User: The target is human adenylate kinase isoenzyme 6: MLLPNILLTGTPGVGKTTLGKELASKSGLKYINVGDLAREEQLYDGYDEEYDCPILDEDRVVDELDNQMREGGVIVDYHGCDFFPERWFHIVFVLRTDTNVLYERLETRGYNEKKLTDNIQCEIFQVLYEEATASYKEEIVHQLPSNKPEELENNVDQILKWIEQWIKDHNS
The starting design is a 63-residue minibinder: LKEETKGFSPKQKAALAELVRLIEKYGPTEERMAKLEAAFADVEGYLEYLRRFAKRYGLFPSN
Where does it sit on the target?

Reply: Its three helices lie against the target's helical stretch from Glu113 to Val127, which offers charged side chains at one end and hydrophobic Ile124 and Phe125 near the other. Binder helix 1 also meets target Thr99 and Tyr103, while helix 3 reaches the loops bearing target Tyr51 and His79. All structures and binding changes here are computed predictions, not observations.

User: Would you expect Tyr26→His/Phe53→Tyr/Pro61→Asp to help this binder engage the target?

Reply: Yes, it is predicted to help. In helix 3, Tyr53 keeps the old ring's packing and adds a hydrogen bond to target Asn119. Asp61 stays against target Tyr111 and gains a salt bridge to target Lys115, which proline cannot make. In helix 1, His26 rests on target Tyr103 as tyrosine does. The new polar links plausibly help, though their effects are not separated. This design becomes the parent, the best so far and the basis for further substitutions.

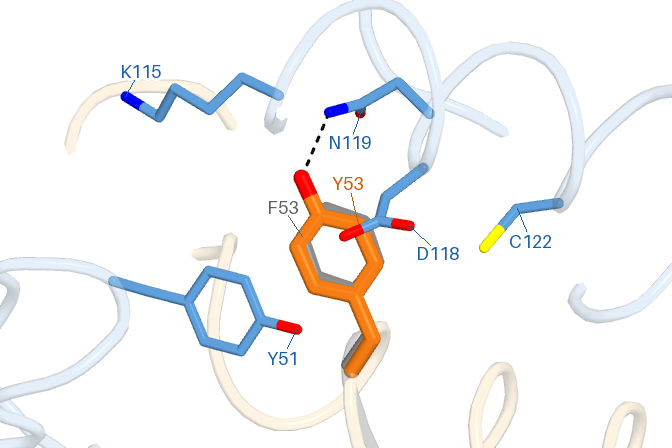
Phe53→Tyr, with the old side chain gray, the new one orange, and target residues including Tyr51, Asp118 and Asn119 blue. These views use one predicted model apiece and draw its polar contacts as dashes; the text counts only contacts that most of the models share.

User: Does Glu18→Thr/Arg51→Gln/Arg56→Ala outperform the parent at binding?

Reply: No, it is predicted to underperform by a wide margin. In helix 3, Ala56 loses arginine's salt bridge to target Asp48 and most of its packing, while Gln51 settles against target Val127. In helix 1, Thr18 gives up the hydrogen bond to target Thr99. The shorter side chains at 18 and 56 probably fall short of their polar partners.

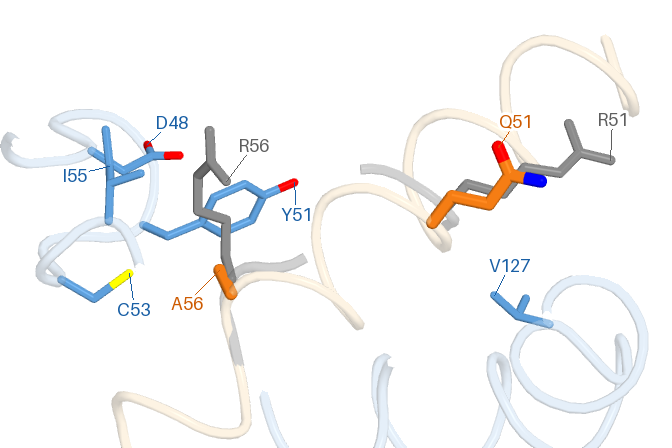
Arg56→Ala and Arg51→Gln with target Asp48, Tyr51 and Val127.

User: Does Ala15→Gln/Leu16→Ala reduce how well the binder holds on?

Reply: Yes, the predicted hold is probably reduced. Both positions are in helix 1. Gln15 remains against target Ile124 and Phe125 and adds a hydrogen bond to the former's backbone, but Ala16 loses leucine's contact with target Phe125. Binder Arg32 also loses its salt bridge to target Glu113. The cause is uncertain, and the parent stays.

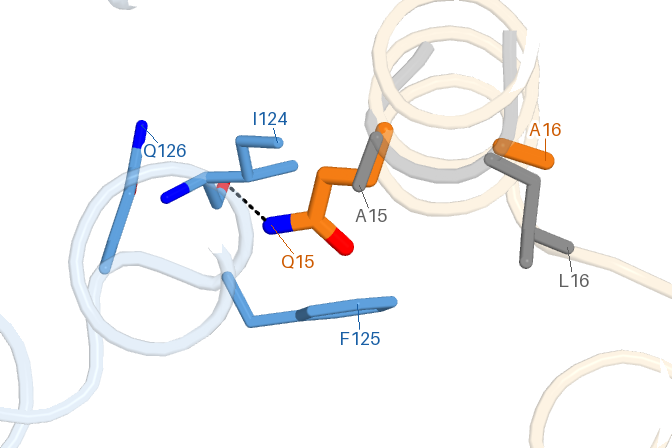
Ala15→Gln/Leu16→Ala beside target Ile124, Phe125 and Gln126.

User: Indicate whether Lys35→Ala/Asn63→Gln raises, lowers or preserves binding.

Reply: It roughly preserves predicted binding. Removing Lys35 from helix 2 sacrifices a salt bridge to target Asp118 but also removes a positive charge near target Lys114, so the effects may cancel. At the binder's tip, Gln63 trades hydrogen bonds to target Thr17 and Asn33 for a backbone hydrogen bond to target Arg109. Neither substitution is kept.

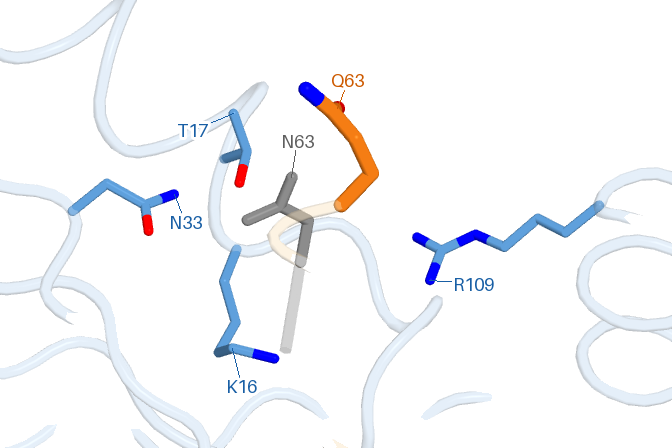
Asn63→Gln among target Thr17, Asn33 and Arg109.

User: Would you expect Lys55→Trp/Gly58→Asn to help engagement?

Reply: No, it is expected to hinder engagement severely. In helix 3, Lys55 pairs with target Glu58 and Asp82. Tryptophan offers packing and a hydrogen bond there, but no charge. Binder Asn58 adds contacts with target Pro12, His79 and Asn119 that glycine lacks. A reasonable inference is that these additions cannot repay two lost salt bridges.

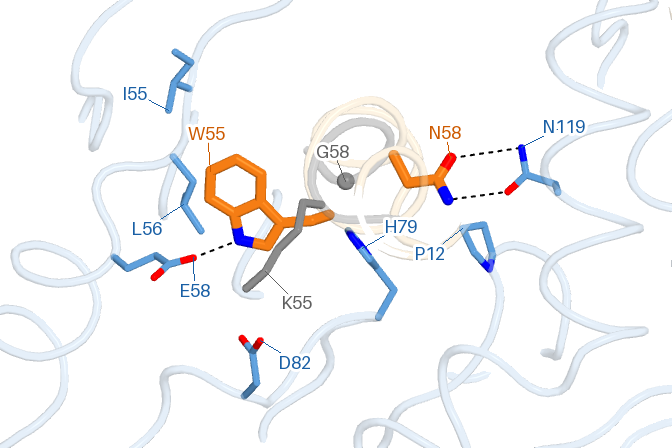
Lys55→Trp/Gly58→Asn with target Glu58, His79, Asp82 and Asn119.

User: Does Leu22→Phe/Lys35→Gln/Gly58→Arg outperform the parent?

Reply: Yes, slightly, in predicted binding. Phe22 in helix 1 keeps leucine's contacts with target Tyr103 and Ile120, and its larger ring reaches Thr99 too. Gln35 hydrogen-bonds to target Asp118 without placing a like charge beside target Lys114. Arg58 lies along target Pro12, His79, Asn119 and Cys122. Any of these could supply the small gain, and all three pass into the new parent.

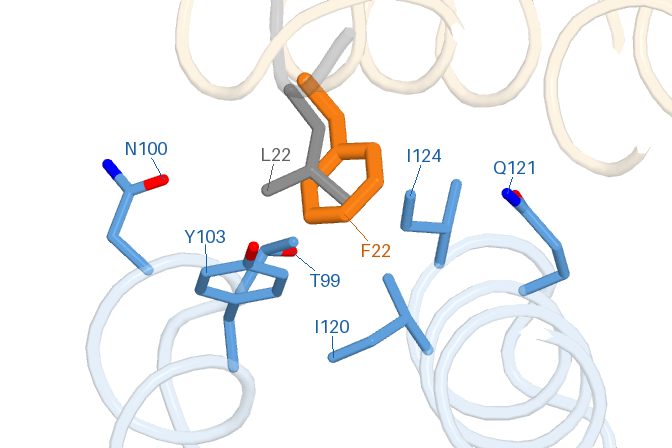
Leu22→Phe with target Thr99, Tyr103 and Ile120.

User: Does Gln35→Arg/Tyr49→His/Arg58→Pro loosen the binder's hold?

Reply: No, the modelled hold is about the same. Arg35 forms a salt bridge with target Asp118 but sits near positive target Lys114. In helix 3, His49 loses tyrosine's hydrogen bonds to both of those residues, and Pro58 retains only the packing against target Pro12 and His79. Binder Leu19 gains hydrophobic contacts, which may offset the losses. The parent is unchanged.

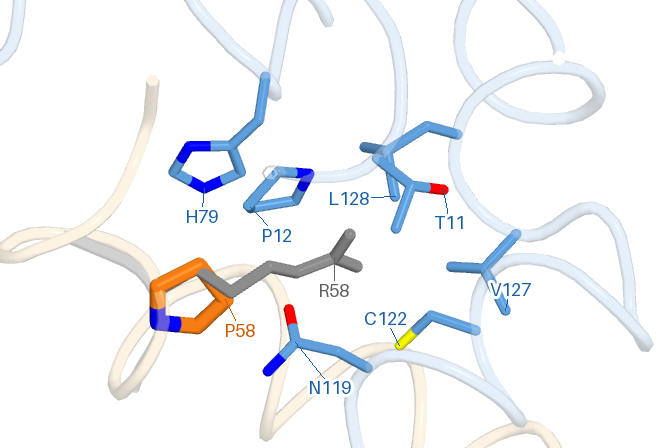
Arg58→Pro near target Pro12, His79, Asn119 and Cys122.

User: Does Leu16→Ala/Leu19→Phe raise, lower or preserve binding?

Reply: It raises predicted binding. In helix 1, Leu19 touches only target Gln121, whereas Phe19 spans target Thr117, Gln121 and Ile124, on successive helical turns. Ala16 largely withdraws from target Phe125. The broad ring is a plausible source of the gain, perhaps accommodated by its smaller neighbour, but it is not tested alone. The pair is carried forward.

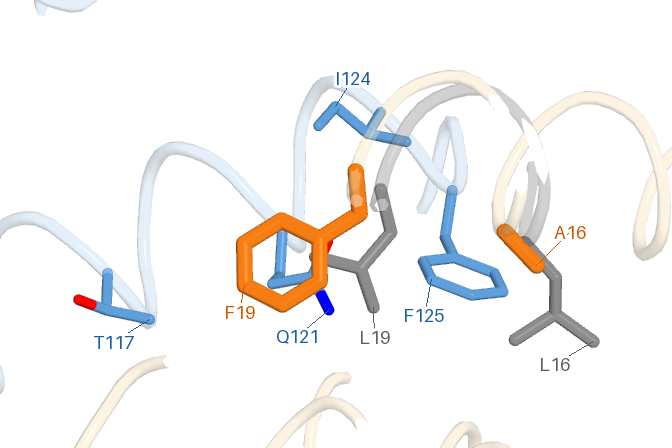
Leu16→Ala/Leu19→Phe with target Thr117, Gln121, Ile124 and Phe125.

User: Should Arg32→Leu/Leu47→Trp/Tyr53→Asn help the binder engage?

Reply: No, it is predicted to hinder engagement. Leu32 in helix 2 touches target Thr117 but forfeits arginine's bonds to target Glu113 and Tyr103. Asn53 keeps contact with target Tyr51 yet loses the ring's packing against target Asp118 and Asn119. These losses apparently outweigh the hydrogen bond that Trp47, in helix 3, adds to the backbone of target Phe125.

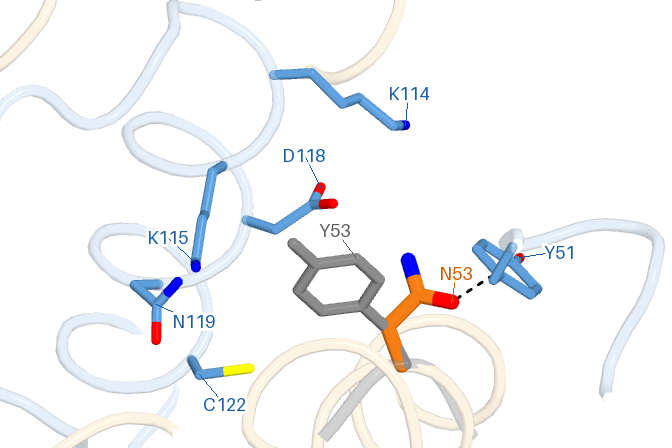
Tyr53→Asn with target Tyr51, Asp118 and Asn119.

User: Does Tyr46→Val/Leu47→Lys/Tyr49→Ile bind better than the parent?

Reply: No, its computed binding is far worse. No reliable bound arrangement emerges, so the new contacts are unknown. In the parent's helix 3, Tyr46 and Leu47 cover target Phe125, Tyr46 hydrogen-bonds to target Gln121, and Tyr49 bonds to target Lys114 and Asp118. Removing both hydroxyls and putting a charge beside a hydrophobic patch could undermine this face. Valine and isoleucine, branched near the backbone, may also suit the helix poorly.

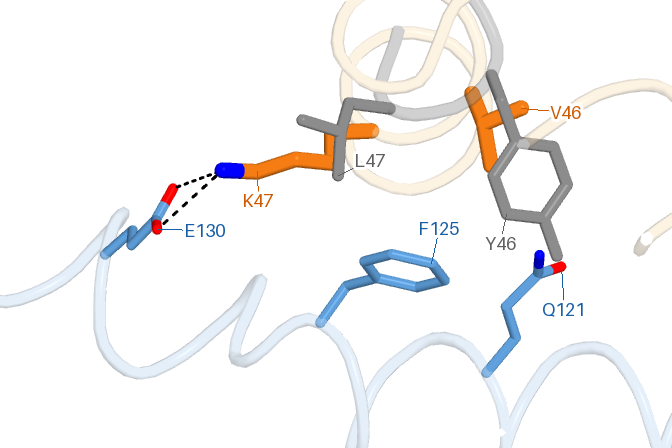
Tyr46→Val and Leu47→Lys with target Gln121, Phe125 and Glu130.

User: Does Arg32→Lys/Tyr57→His reduce the hold on the target?

Reply: No, the predicted hold is essentially unaffected. Lys32 loses the hydrogen bond to target Tyr103 but preserves the salt bridge to target Glu113, suggesting that charge matters more here. In helix 3, His57 exchanges tyrosine's contact with target Lys115 for packing against target Pro12 and His79, with a hydrogen bond to the latter. The parent is retained.

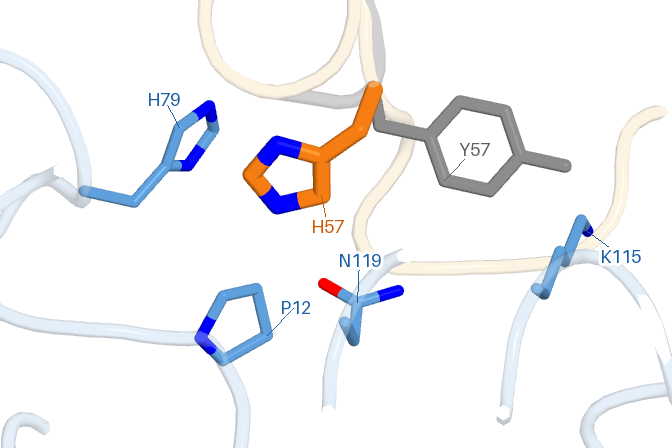
Tyr57→His among target Pro12, His79 and Lys115.

User: Indicate whether Gln35→Arg/Arg58→Pro/Leu59→Ile raises, lowers or preserves binding.

Reply: It preserves computed binding, more or less. Arg35 again combines attraction to target Asp118 with proximity to target Lys114. Pro58 loses the salt bridges that arginine makes in this parent to target Asp82 and Glu131. Ile59 in helix 3 keeps target Leu56 but lets go of target Tyr44, Pro54 and Ile55. The contacts do not explain why this costs so little. None of the three is kept.

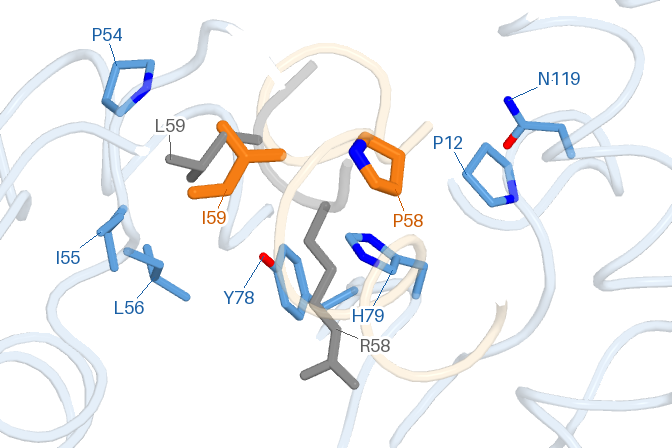
Arg58→Pro and Leu59→Ile with target Pro12, Pro54, Leu56 and His79.

User: Would you expect His26→Tyr/Tyr53→Phe to help?

Reply: No, modelled engagement seems unaffected, and the parent stays. Both substitutions restore starting residues. Tyr26 still meets target Tyr103 and replaces a hydrogen bond to target Asn100 with packing. Phe53 keeps the ring against target Tyr51, Asp118 and Asn119. This hints that Asp61 matters most in the first design's gain, although the surrounding sequence now differs.

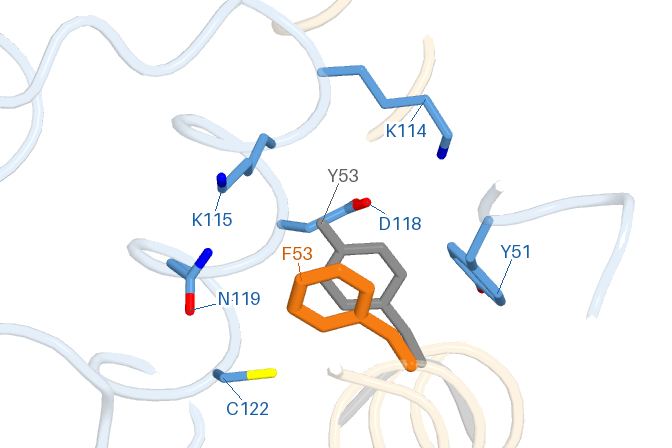
Tyr53→Phe beside target Tyr51, Asp118, Asn119 and Cys122.

User: Does Ala15→Gln/Tyr53→Phe outperform the parent?

Reply: No, they are predicted to perform alike, so neither substitution is adopted. Gln15 again adds a hydrogen bond to the backbone of target Ile124, with no evident benefit. Phe53 maintains tyrosine's packing and also touches target Cys122, supporting the idea that the ring matters more than its hydroxyl.

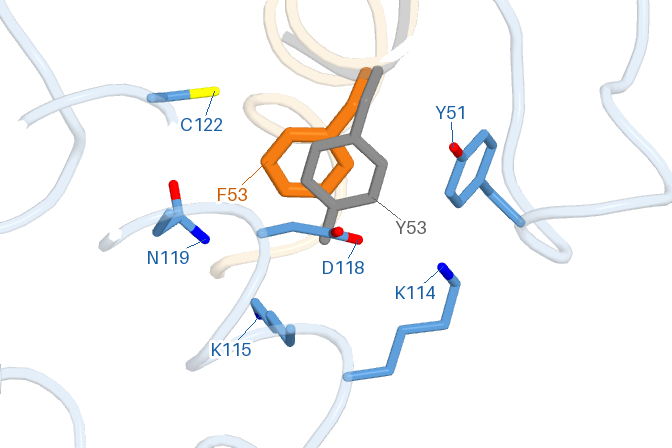
Tyr53→Phe with target Tyr51, Lys115, Asn119 and Cys122.

User: Does Ala15→Ile/Tyr49→Met/Phe60→Trp weaken the hold?

Reply: Yes, the predicted hold is greatly reduced. Met49 loses tyrosine's hydrogen bonds to target Lys114 and Asp118, but the His49 design tolerates that loss, so it may not be the whole explanation. Ile15 keeps alanine's partners, while nearby binder Phe19 loses target Thr117 and Ile124, possibly through crowding. In helix 3, Trp60 stays on target Cys53 but trades target Pro54 for Lys115. No single substitution can be blamed.

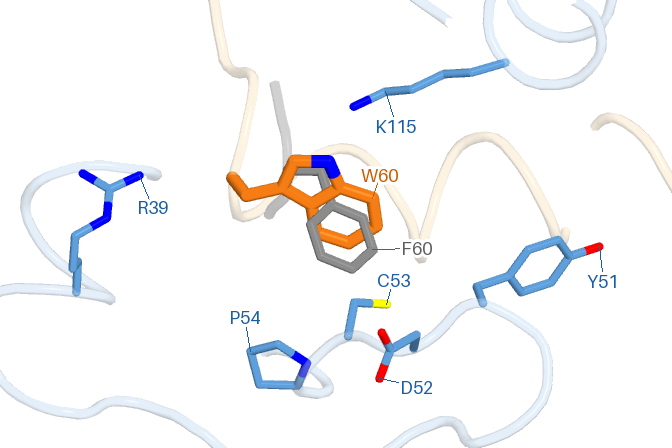
Phe60→Trp near target Cys53, Pro54 and Lys115.

User: Does Arg32→Trp/Gln35→Arg/Tyr46→His raise, lower or preserve binding?

Reply: It lowers predicted binding. Trp32 lies against target Thr117 and Ile120 but loses arginine's bonds to target Glu113 and Tyr103. His46 keeps the hydrogen bond to target Gln121 and contact with target Phe125, with less packing overall. Arg35 pairs with target Asp118, as it does in two designs that match their parents. Suspicion therefore falls on the lost charge at 32 or the smaller ring at 46.

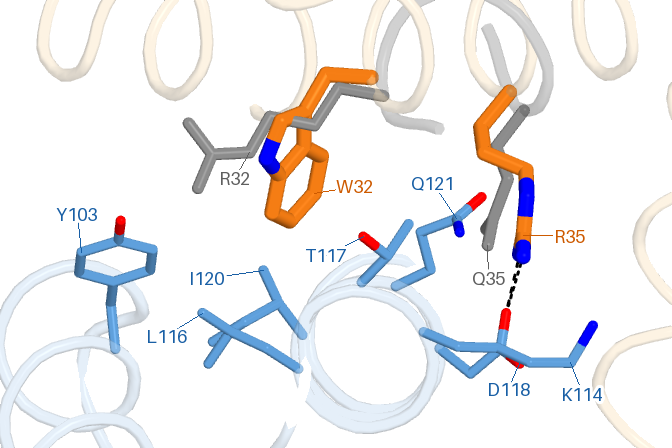
Arg32→Trp and Gln35→Arg with target Tyr103, Thr117, Asp118 and Ile120.

User: Would you expect Thr29→Lys/Leu50→Gly to help engagement?

Reply: No, it is predicted to hinder engagement greatly, and the binder cannot be placed with confidence. In the parent, loop residue Thr29 hydrogen-bonds to target Glu113, and Leu50 nestles among target Gln121, Cys122, Phe125 and Val127. Glycine would leave that space empty and could destabilize helix 3, although the loop substitution may contribute too.

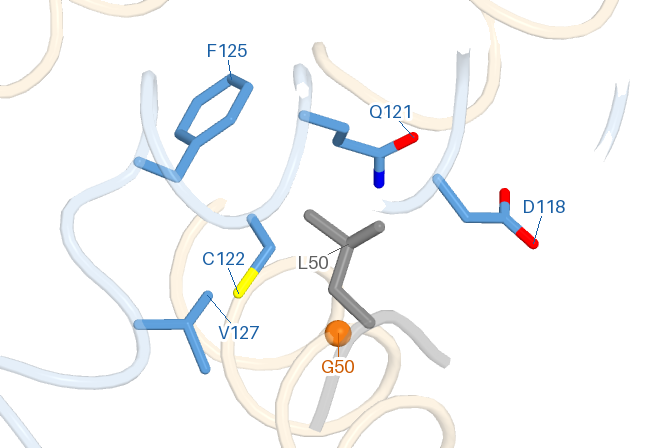
Leu50→Gly with target Gln121, Cys122, Phe125 and Val127.

User: Which design is best overall?

Reply: The current parent, which differs from the start by Leu16→Ala/Leu19→Phe/Leu22→Phe/Tyr26→His/Lys35→Gln/Phe53→Tyr/Gly58→Arg/Pro61→Asp. Its predicted binding is far better than the starting design's, and its interface is confidently modelled.

Its sequence is: LKEETKGFSPKQKAAAAEFVRFIEKHGPTEERMAQLEAAFADVEGYLEYLRRYAKRYRLFDSN

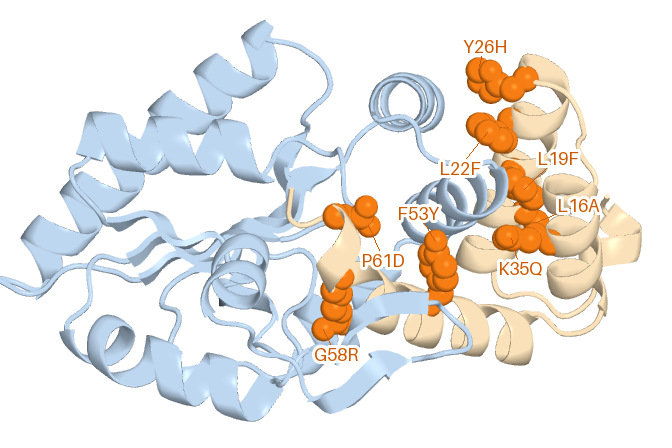
The whole complex, with the target pale blue, the binder pale orange, and side chains that differ from the start as orange spheres.

User: What does this target want from a binder?

Reply: The predictions favor hydrophobic cover along the target helix bearing Ile120, Ile124 and Phe125. The binder supplies it with phenylalanines at 19 and 22, tyrosine at 46 and leucines at 47 and 50. An aromatic ring at 53, either tyrosine or phenylalanine, extends that cover to target Tyr51.

Around this core they favor complementary charges: arginine or lysine at 32 for target Glu113, Lys55 for target Glu58 and Asp82, Arg56 for target Asp48, and Asp61 for target Lys115. Binder Glu18, Thr29 and Tyr49 add hydrogen bonds, while positions 26, 35 and 58 accept more than one kind of side chain.

Because the substitutions come in groups, these preferences are inferences. The predictions argue against stripping or charging the hydrophobic face of helix 3, putting aliphatic residues at 49, and exchanging the charges at 32, 55 or 56 for nonpolar side chains, even when those make new contacts.